User: An exposed phenylalanine on a helix of the bacterial ribonuclease P protein component marks the site for this 75-residue minibinder.

Target: MKKNGLPKNLIAKNQSNISNLFINGHRLISQSFDLLYLPDQPKLTVLFAASKHFKTHVKKNEAKRLLRELFRKNKTSIPRNLSIALIAKKQIKKQKFTRLENEFTEMVFSAFR

Starting binder: MDEEALRILLEHLYANSDLLLEEYKKENPGGVEKAEKTVKEYKDILKEADKAVDEMDKKKAIEGVKRFLKVNKSN

Co-folded model of the target and the binder:
């Protein structure tokens, strides 16, 4: 039976949510990180990234881990049907975690109240 | 979208293409050669887009991403 789908359809279907987020999403700018979001999506999609100012793989992963922890502890305030990306900025390493939580909460309130 | 956002997107699309290929191979061993060729073609498109970002041409990079996705533009 010929039920092998074309790999092109698989790739396009899987990758389109994140591409659409970056191309068409809304951007909120803060001191420690930026938040990109696109509402009315079929499922929650989350991406954690680090800005170009993080020069090494180790430093990028440290920043991503901080964002992942921030999201995990505060994700109940976020709608489920959206695509979202958090992009760590240089300043994130200089901030206490409670400050990061305040930045996150303010942006979420602004975007989703 | 700025240069940094484009590089983050391209890095994600490139890495995720490898994951999709590996999952496809597990389910479709008879189609491996065609799938590898298709993914290589898309990886080449993503490399061209990344090079466009190096040359400060965001429009060309964005068109590369759209070309990468064009097979499913109606869905």
């Amino acid at each position: 039976m010929k039920k092998n789908g074309l790999p092109k359809n698989l790739i396009a279907k899987n990758q389109s949510n994140i591409s659409n987020l970056f191309i068409n999403g809304h951007r909120l700018i803060s001191q420690s990180f930026d938040l990109l979001y696109l509402p009315d999506q079929p499922k929650l999609t989350v991406l954690f990234a680090a800005s170009k100012h993080f020069k090494t793989h180790v430093k990028k992963n440290e920043a991503k881990r901080l964002l992942r922890e921030l999201f995990r502890k505060n994700k109940t305030s976020i709608p489920r049907n959206l695509s979202i990306a958090l992009i760590a900025k240089k300043q994130i390493k200089k901030q206490k975690f409670t400050r990061l939580e305040n930045e996150f909460t303010e942006m979420v309130f602004s975007a989703f109240r | 979208m700025d240069e940094e956002a484009l590089r983050i997107l391209l890095e994600h699309l490139y890495a995720n293409s490898d994951l999709l290929l590996e999952e496809y191979k597990k389910e479709n061993p008879g189609g491996v050669e065609k799938a590898e060729k298709t993914v290589k073609e898309y990886k080449d498109i993503l490399k061209e887009a990344d090079k466009a970002v190096d040359e400060m041409d965001k429009k060309k990079a964005i068109e590369g991403v759209k070309r990468f996705l064009k097979v499913n533009k109606s869905n």

How do they meet?

Reply: That phenylalanine, target F22, touches binder M1, A5, I8 and L9. The binder's first helix continues past target I18, Q15 and I11, with further contacts from its other two helices. All structures and effects here come from comparing computed models, not from measurements.

User: Is predicted binding worse or better with F68L, where the third-helix phenylalanine rests against target I11?

Reply: Neither; it is about unchanged, so the starting binder remains the working design. The leucine only grazes target A12, and nearby contacts rearrange. The ring's contact with the target seems dispensable here.

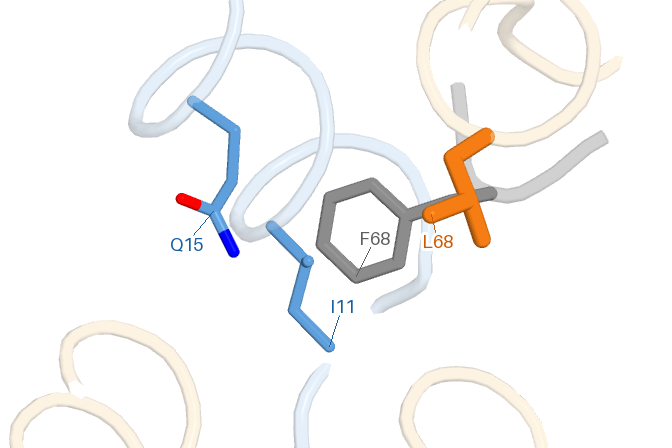
Binder F68L beside target I11 and Q15, with the old side chain gray, the new one orange and target residues blue. Here and below, any dashes link polar atoms that lie close in one sampled model; a bond that most other predictions lack is treated as absent in the text.

User: Binder Y42, in the second helix, also touches target I11. Does Y42L reduce predicted affinity?

Reply: No, it seems to increase, and Y42L enters the working design. The leucine has no lasting target contact, but the pose shifts: binder L69 reaches target S16, while binder L13 loses its backbone hydrogen bond to target Q15. Removing the bulky ring may let the helices settle more favorably.

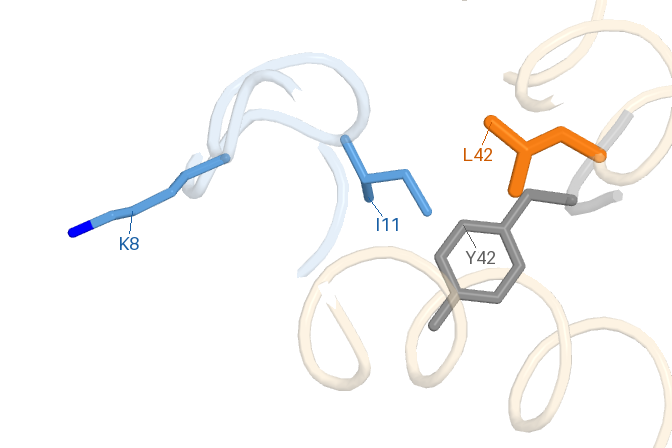
Binder Y42L with target K8 and I11.

User: Does R7A cost any modelled binding? This first-helix arginine has no steady partner on the target.

Reply: Yes, binding is predicted to weaken, so the arginine stays. The alanine touches target K52, which does not explain the loss.

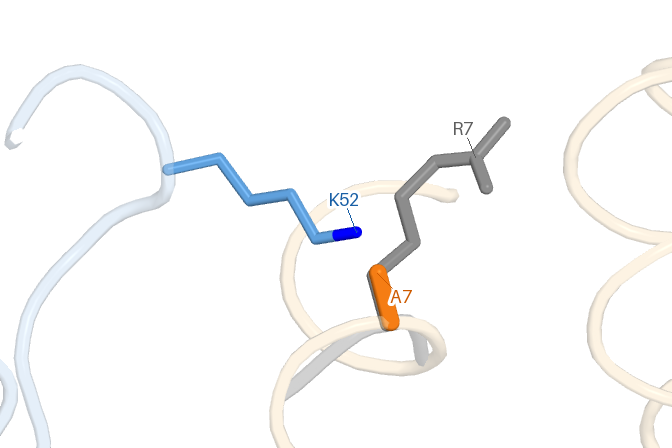
Binder R7A with target K52.

User: Is predicted binding worse or better with L13H, V39L and N75E together? Of the old residues, only first-helix L13 has a steady contact, against target Q15.

Reply: Much worse, with no reliable placement of the binder, and the variant is dropped. A polar ring may suit the leucine's place poorly, but the three effects cannot be separated.

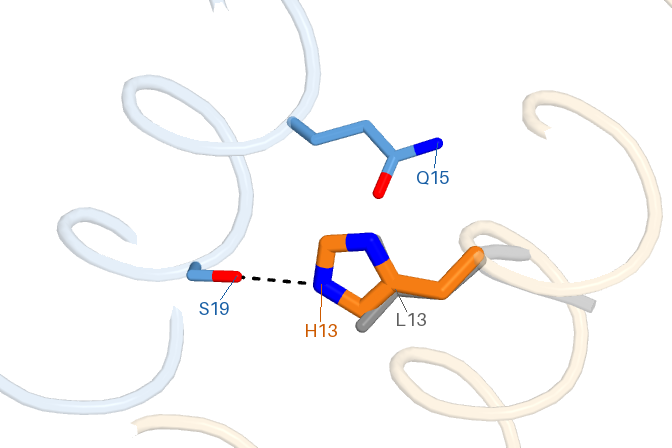
Binder L13H with target Q15 and S19.

User: Does L13V alone, changing that same contact with target Q15, reduce predicted affinity?

Reply: Yes, it seems to fall sharply, and no convincing complex forms. Valine is shorter, branches close to the backbone and is less suited to helices, so reach or helix stability may suffer. The binder keeps L13.

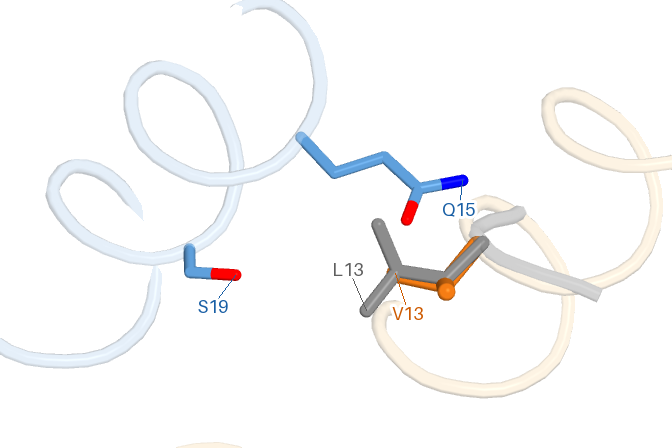
Binder L13V with target Q15 and S19.

User: Binder L9 lies against target I18, S19 and F22. Does L9Y cost us anything?

Reply: Yes, much of the predicted binding is lost, and the binder's position becomes uncertain. Tyrosine's larger ring and hydroxyl probably fit badly in this mostly hydrophobic patch. Leucine stays.

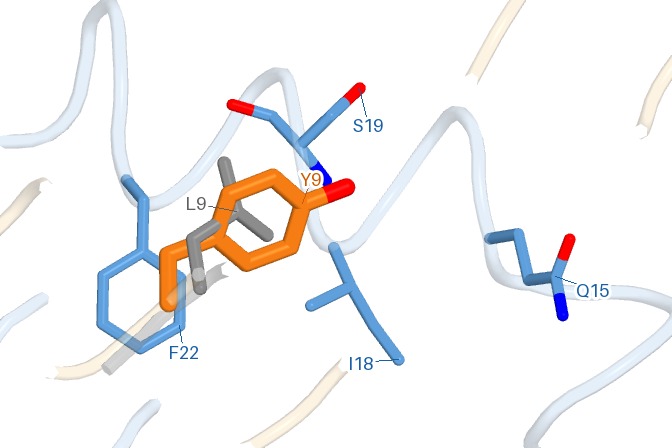
Binder L9Y among target Q15, I18, S19 and F22.

User: Is modelled binding worse or better with N72L? The third-helix asparagine only brushes target K8.

Reply: Much better, and the working design takes it. In a shifted pose, the leucine meets target A12, Q15 and S16. Binder L13 regains its backbone hydrogen bond, while binder L19 and L20 reach target I11 and A12, respectively. A nonpolar, helix-friendly side chain plausibly helps seat both binder helices against the target.

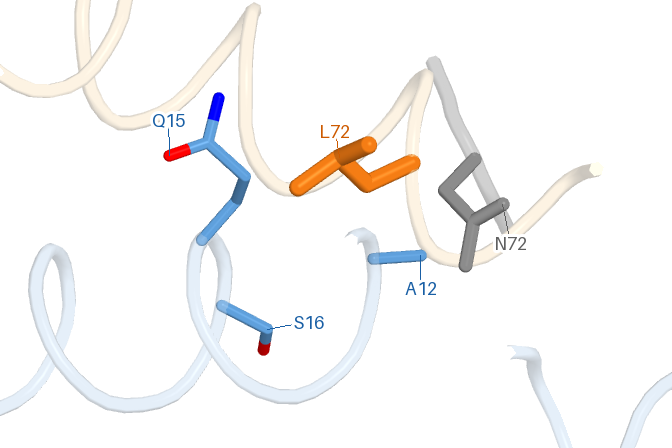
Binder N72L with target A12, Q15 and S16, the old binder laid onto the new pose.

User: Does S74A reduce predicted affinity? This serine ends the third helix without a stable target contact.

Reply: No, it seems steady. The alanine makes no lasting contact either, which probably accounts for that, and the working design is unchanged.

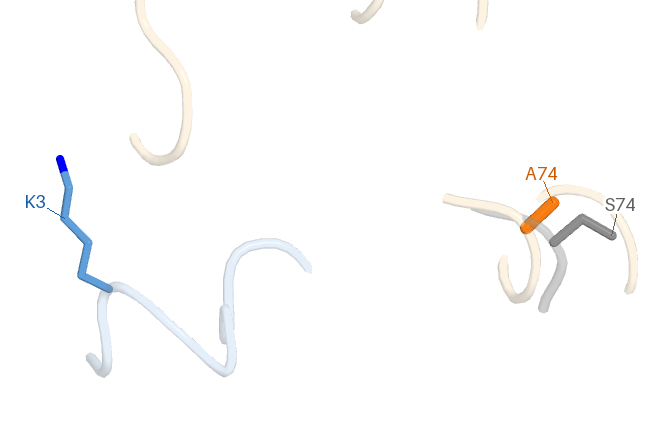
Binder S74A with target K3.

User: First-helix E23 touches target N9 and I11. Is there a cost to E23Y?

Reply: Yes, predicted binding drops, so glutamate stays. The tyrosine lies along target L6, P7, K8 and I11 and hydrogen-bonds to the backbone of that lysine. However, binder L19, L20 and L72 lose their respective contacts with target I11, A12 and S16. The ring may gain its contacts at the expense of more useful packing.

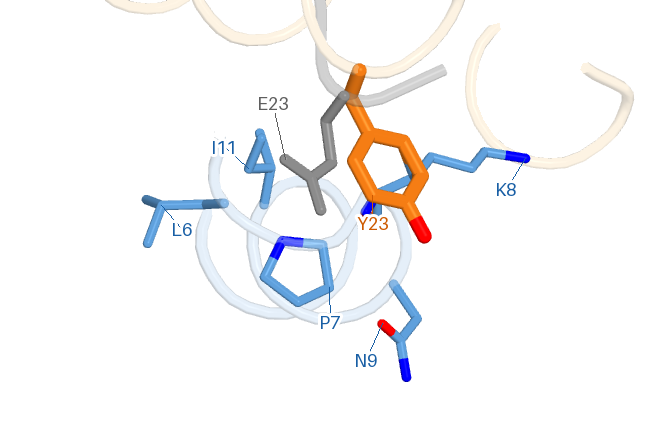
Binder E23Y with target L6, P7, K8, N9 and I11.

User: Is predicted binding worse or better with L13F? The leucine now has both packing and a backbone hydrogen bond with target Q15.

Reply: Much worse, and it is set aside. Phenylalanine still touches target Q15, but the hydrogen bond disappears, as do the contacts of binder L19 and L20 with target I11 and A12. The ring may be too bulky for the helix to sit closely.

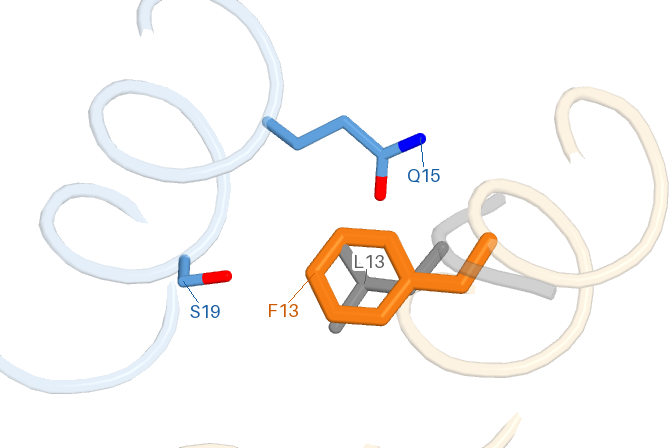
Binder L13F with target Q15 and S19.

User: Do H12Y, L19K and S74A together reduce predicted affinity? In the first helix, H12 hydrogen-bonds to target N14 and touches target I18 and L47, while L19 meets target I11. Binder S74 has no steady partner.

Reply: No, affinity is predicted to rise, and all three join the working design. The tyrosine lies against target Q15, I18 and L47, while the lysine grazes target I11 and the alanine target K2. Target Q15 also gains a hydrogen bond from binder S17 and packing from binder N16 and F68, though it loses binder L72. Tyrosine may fill its patch better, but no variant isolates it; only S74A has been assessed alone, with little effect.

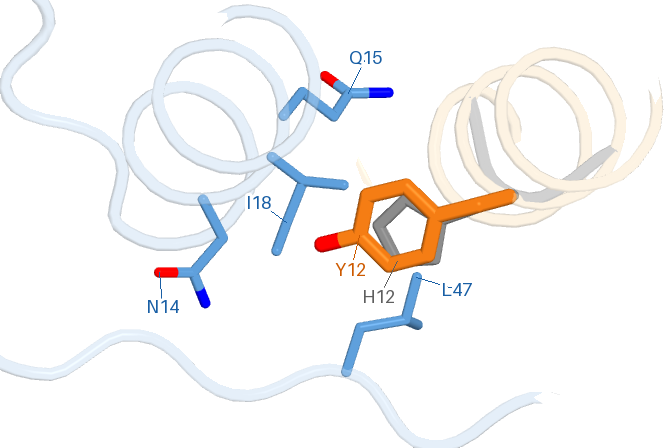
Binder H12Y with target N14, Q15, I18 and L47.

User: In this new setting, binder L13 keeps both interactions with target Q15. Does L13F cost anything here?

Reply: Yes, predicted binding falls steeply, so leucine remains. The ring again touches target Q15 without the backbone hydrogen bond. The pose shifts, and binder S17 loses its bond to that glutamine too, consistent with crowding.

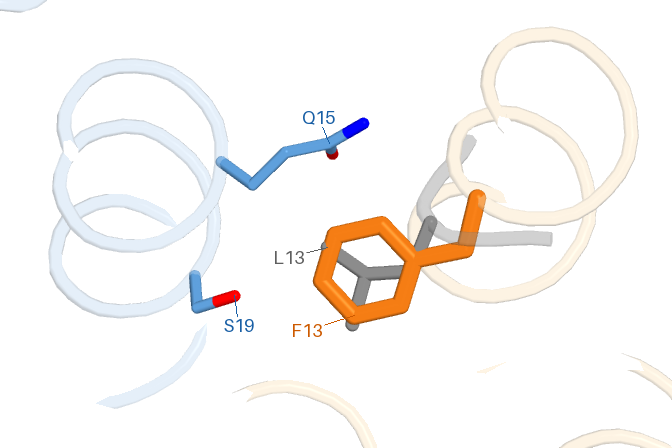
Binder L13F beside target Q15 and S19.

User: Binder D2, in the opening loop, forms a salt bridge with target R27. Is modelled binding worse or better with D2H?

Reply: Far worse, and aspartate is retained. Histidine touches the arginine, but the salt bridge is gone and the binder shifts, losing contacts as distant as that of its E23 with target N9. A mostly neutral ring probably cannot replace the negative charge as an anchor.

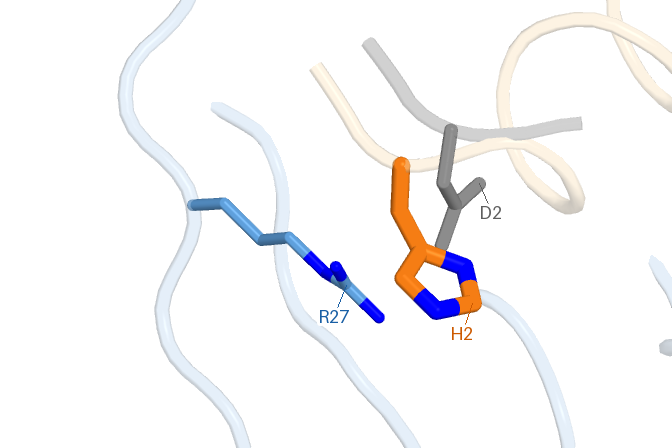
Binder D2H with target R27.

User: Do E11T, E23T and F68L reduce predicted affinity? Binder E11, in the first helix, skims target K60, binder E23 meets target N9 and I11, and binder F68 now touches target Q15.

Reply: Yes, it seems to drop greatly, leaving no dependable pose, and none is kept. Two threonines could destabilize the first helix, and removing two negative charges could lessen attraction to this lysine-rich target. No single substitution can be blamed.

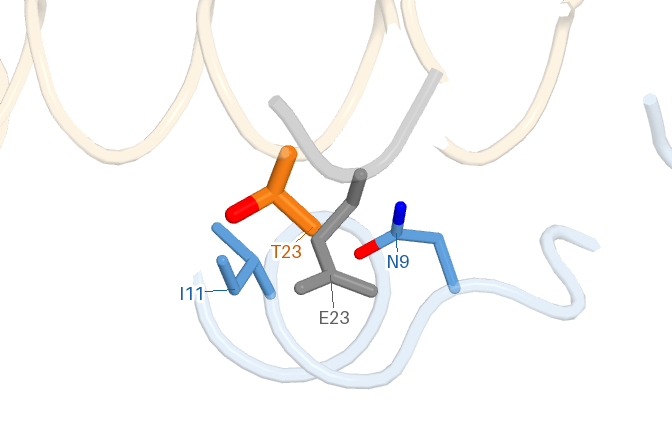
Binder E23T with target N9 and I11, the variant laid onto the earlier design's pose.

User: Does L13V carry a cost now that the leucine has a backbone hydrogen bond to target Q15 as well as packing?

Reply: Yes, the predicted loss is again large, with no trustworthy placement, so leucine stays. The intervening gains apparently cannot compensate for valine's shape.

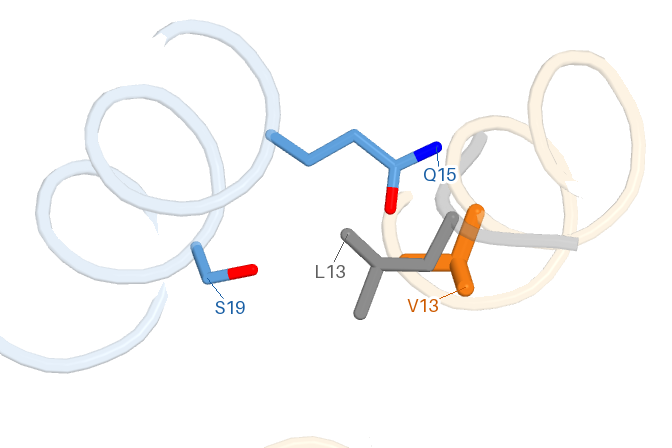
Binder L13V beside target Q15 and S19.

User: Is predicted binding worse or better with Y12W, E27T and A74K? The tyrosine touches target Q15, I18 and L47, the first-helix glutamate hydrogen-bonds to target N9, and the alanine brushes target K2.

Reply: Much worse, so the working design stands. Tryptophan keeps the tyrosine's partners and adds target N14, threonine trades the hydrogen bond for contact with target N4, and lysine finds no steady partner. The lost bond, the larger ring or the more positive charge could each contribute.

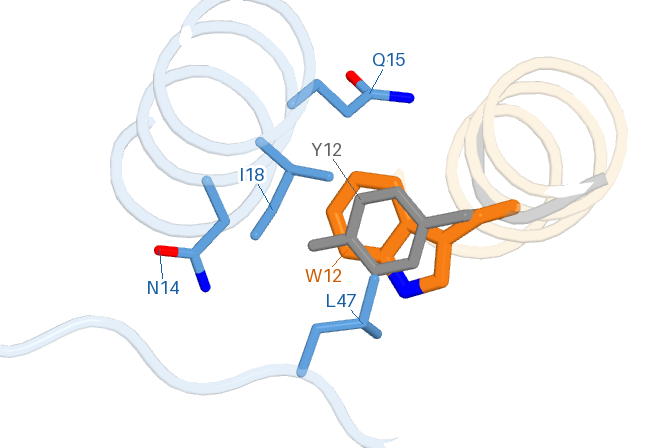
Binder Y12W with target N14, Q15, I18 and L47.

User: Third-helix K73 has a backbone hydrogen bond with target K2. Does K73Q reduce predicted affinity?

Reply: No, it seems to hold, and the working design keeps its lysine. The glutamine touches target G5 instead, suggesting that contacts with this terminal loop are interchangeable or minor.

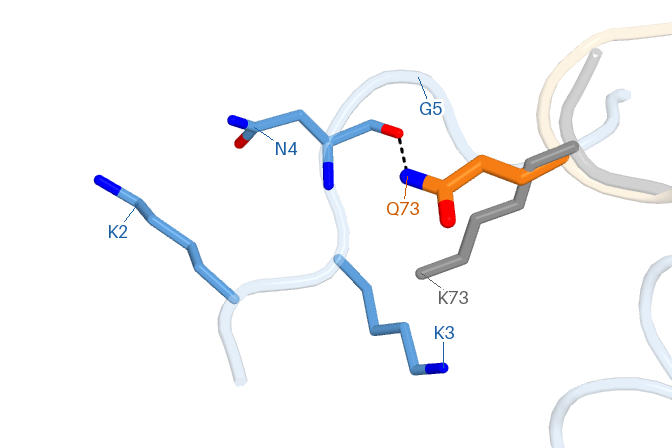
Binder K73Q with target K2, K3, N4 and G5.

User: Which design comes out best overall?

Reply: The one carrying H12Y, L19K, Y42L, N72L and S74A. It is predicted to bind far better than the start, with a confidently modelled interface.

Final binder: MDEEALRILLEYLYANSDKLLEEYKKENPGGVEKAEKTVKELKDILKEADKAVDEMDKKKAIEGVKRFLKVLKAN

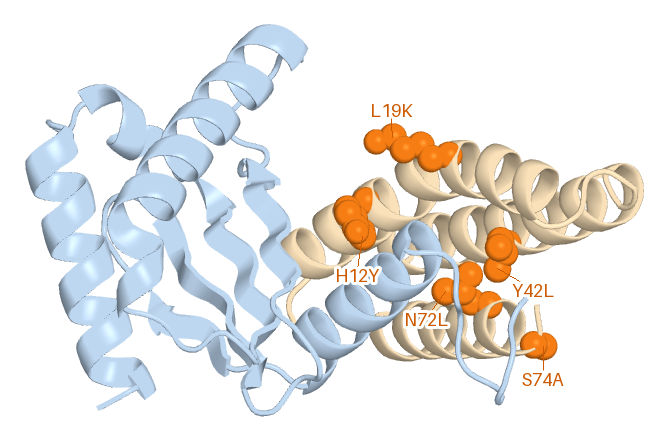
The final complex, with the target pale blue, the binder pale orange and side chains that differ from the start as orange spheres.

User: What does this target want from a binder?

Reply: The predictions favor a closely fitted first helix, preceded by a negative charge at binder position 2 facing target R27. They favor leucine at binder position 9 against target I18 and F22, and leucine at 13 against target Q15. Binder M1, A5 and I8 also cover target F22, though no variant tests them.

Further along, the models prefer glutamate to tyrosine at binder position 23, leucine to tyrosine at 42, and especially leucine to asparagine at 72, near target A12. Binder Y12 and E27 have support only from combined substitutions, while positions 73 and 74 tolerate the mild changes tried.

The predictions argue against removing the charge at binder position 2, putting aromatic bulk at 9 or 13, or shortening 13 to valine. They favor side chains that preserve the fit of the whole binder over those that simply touch more of the target.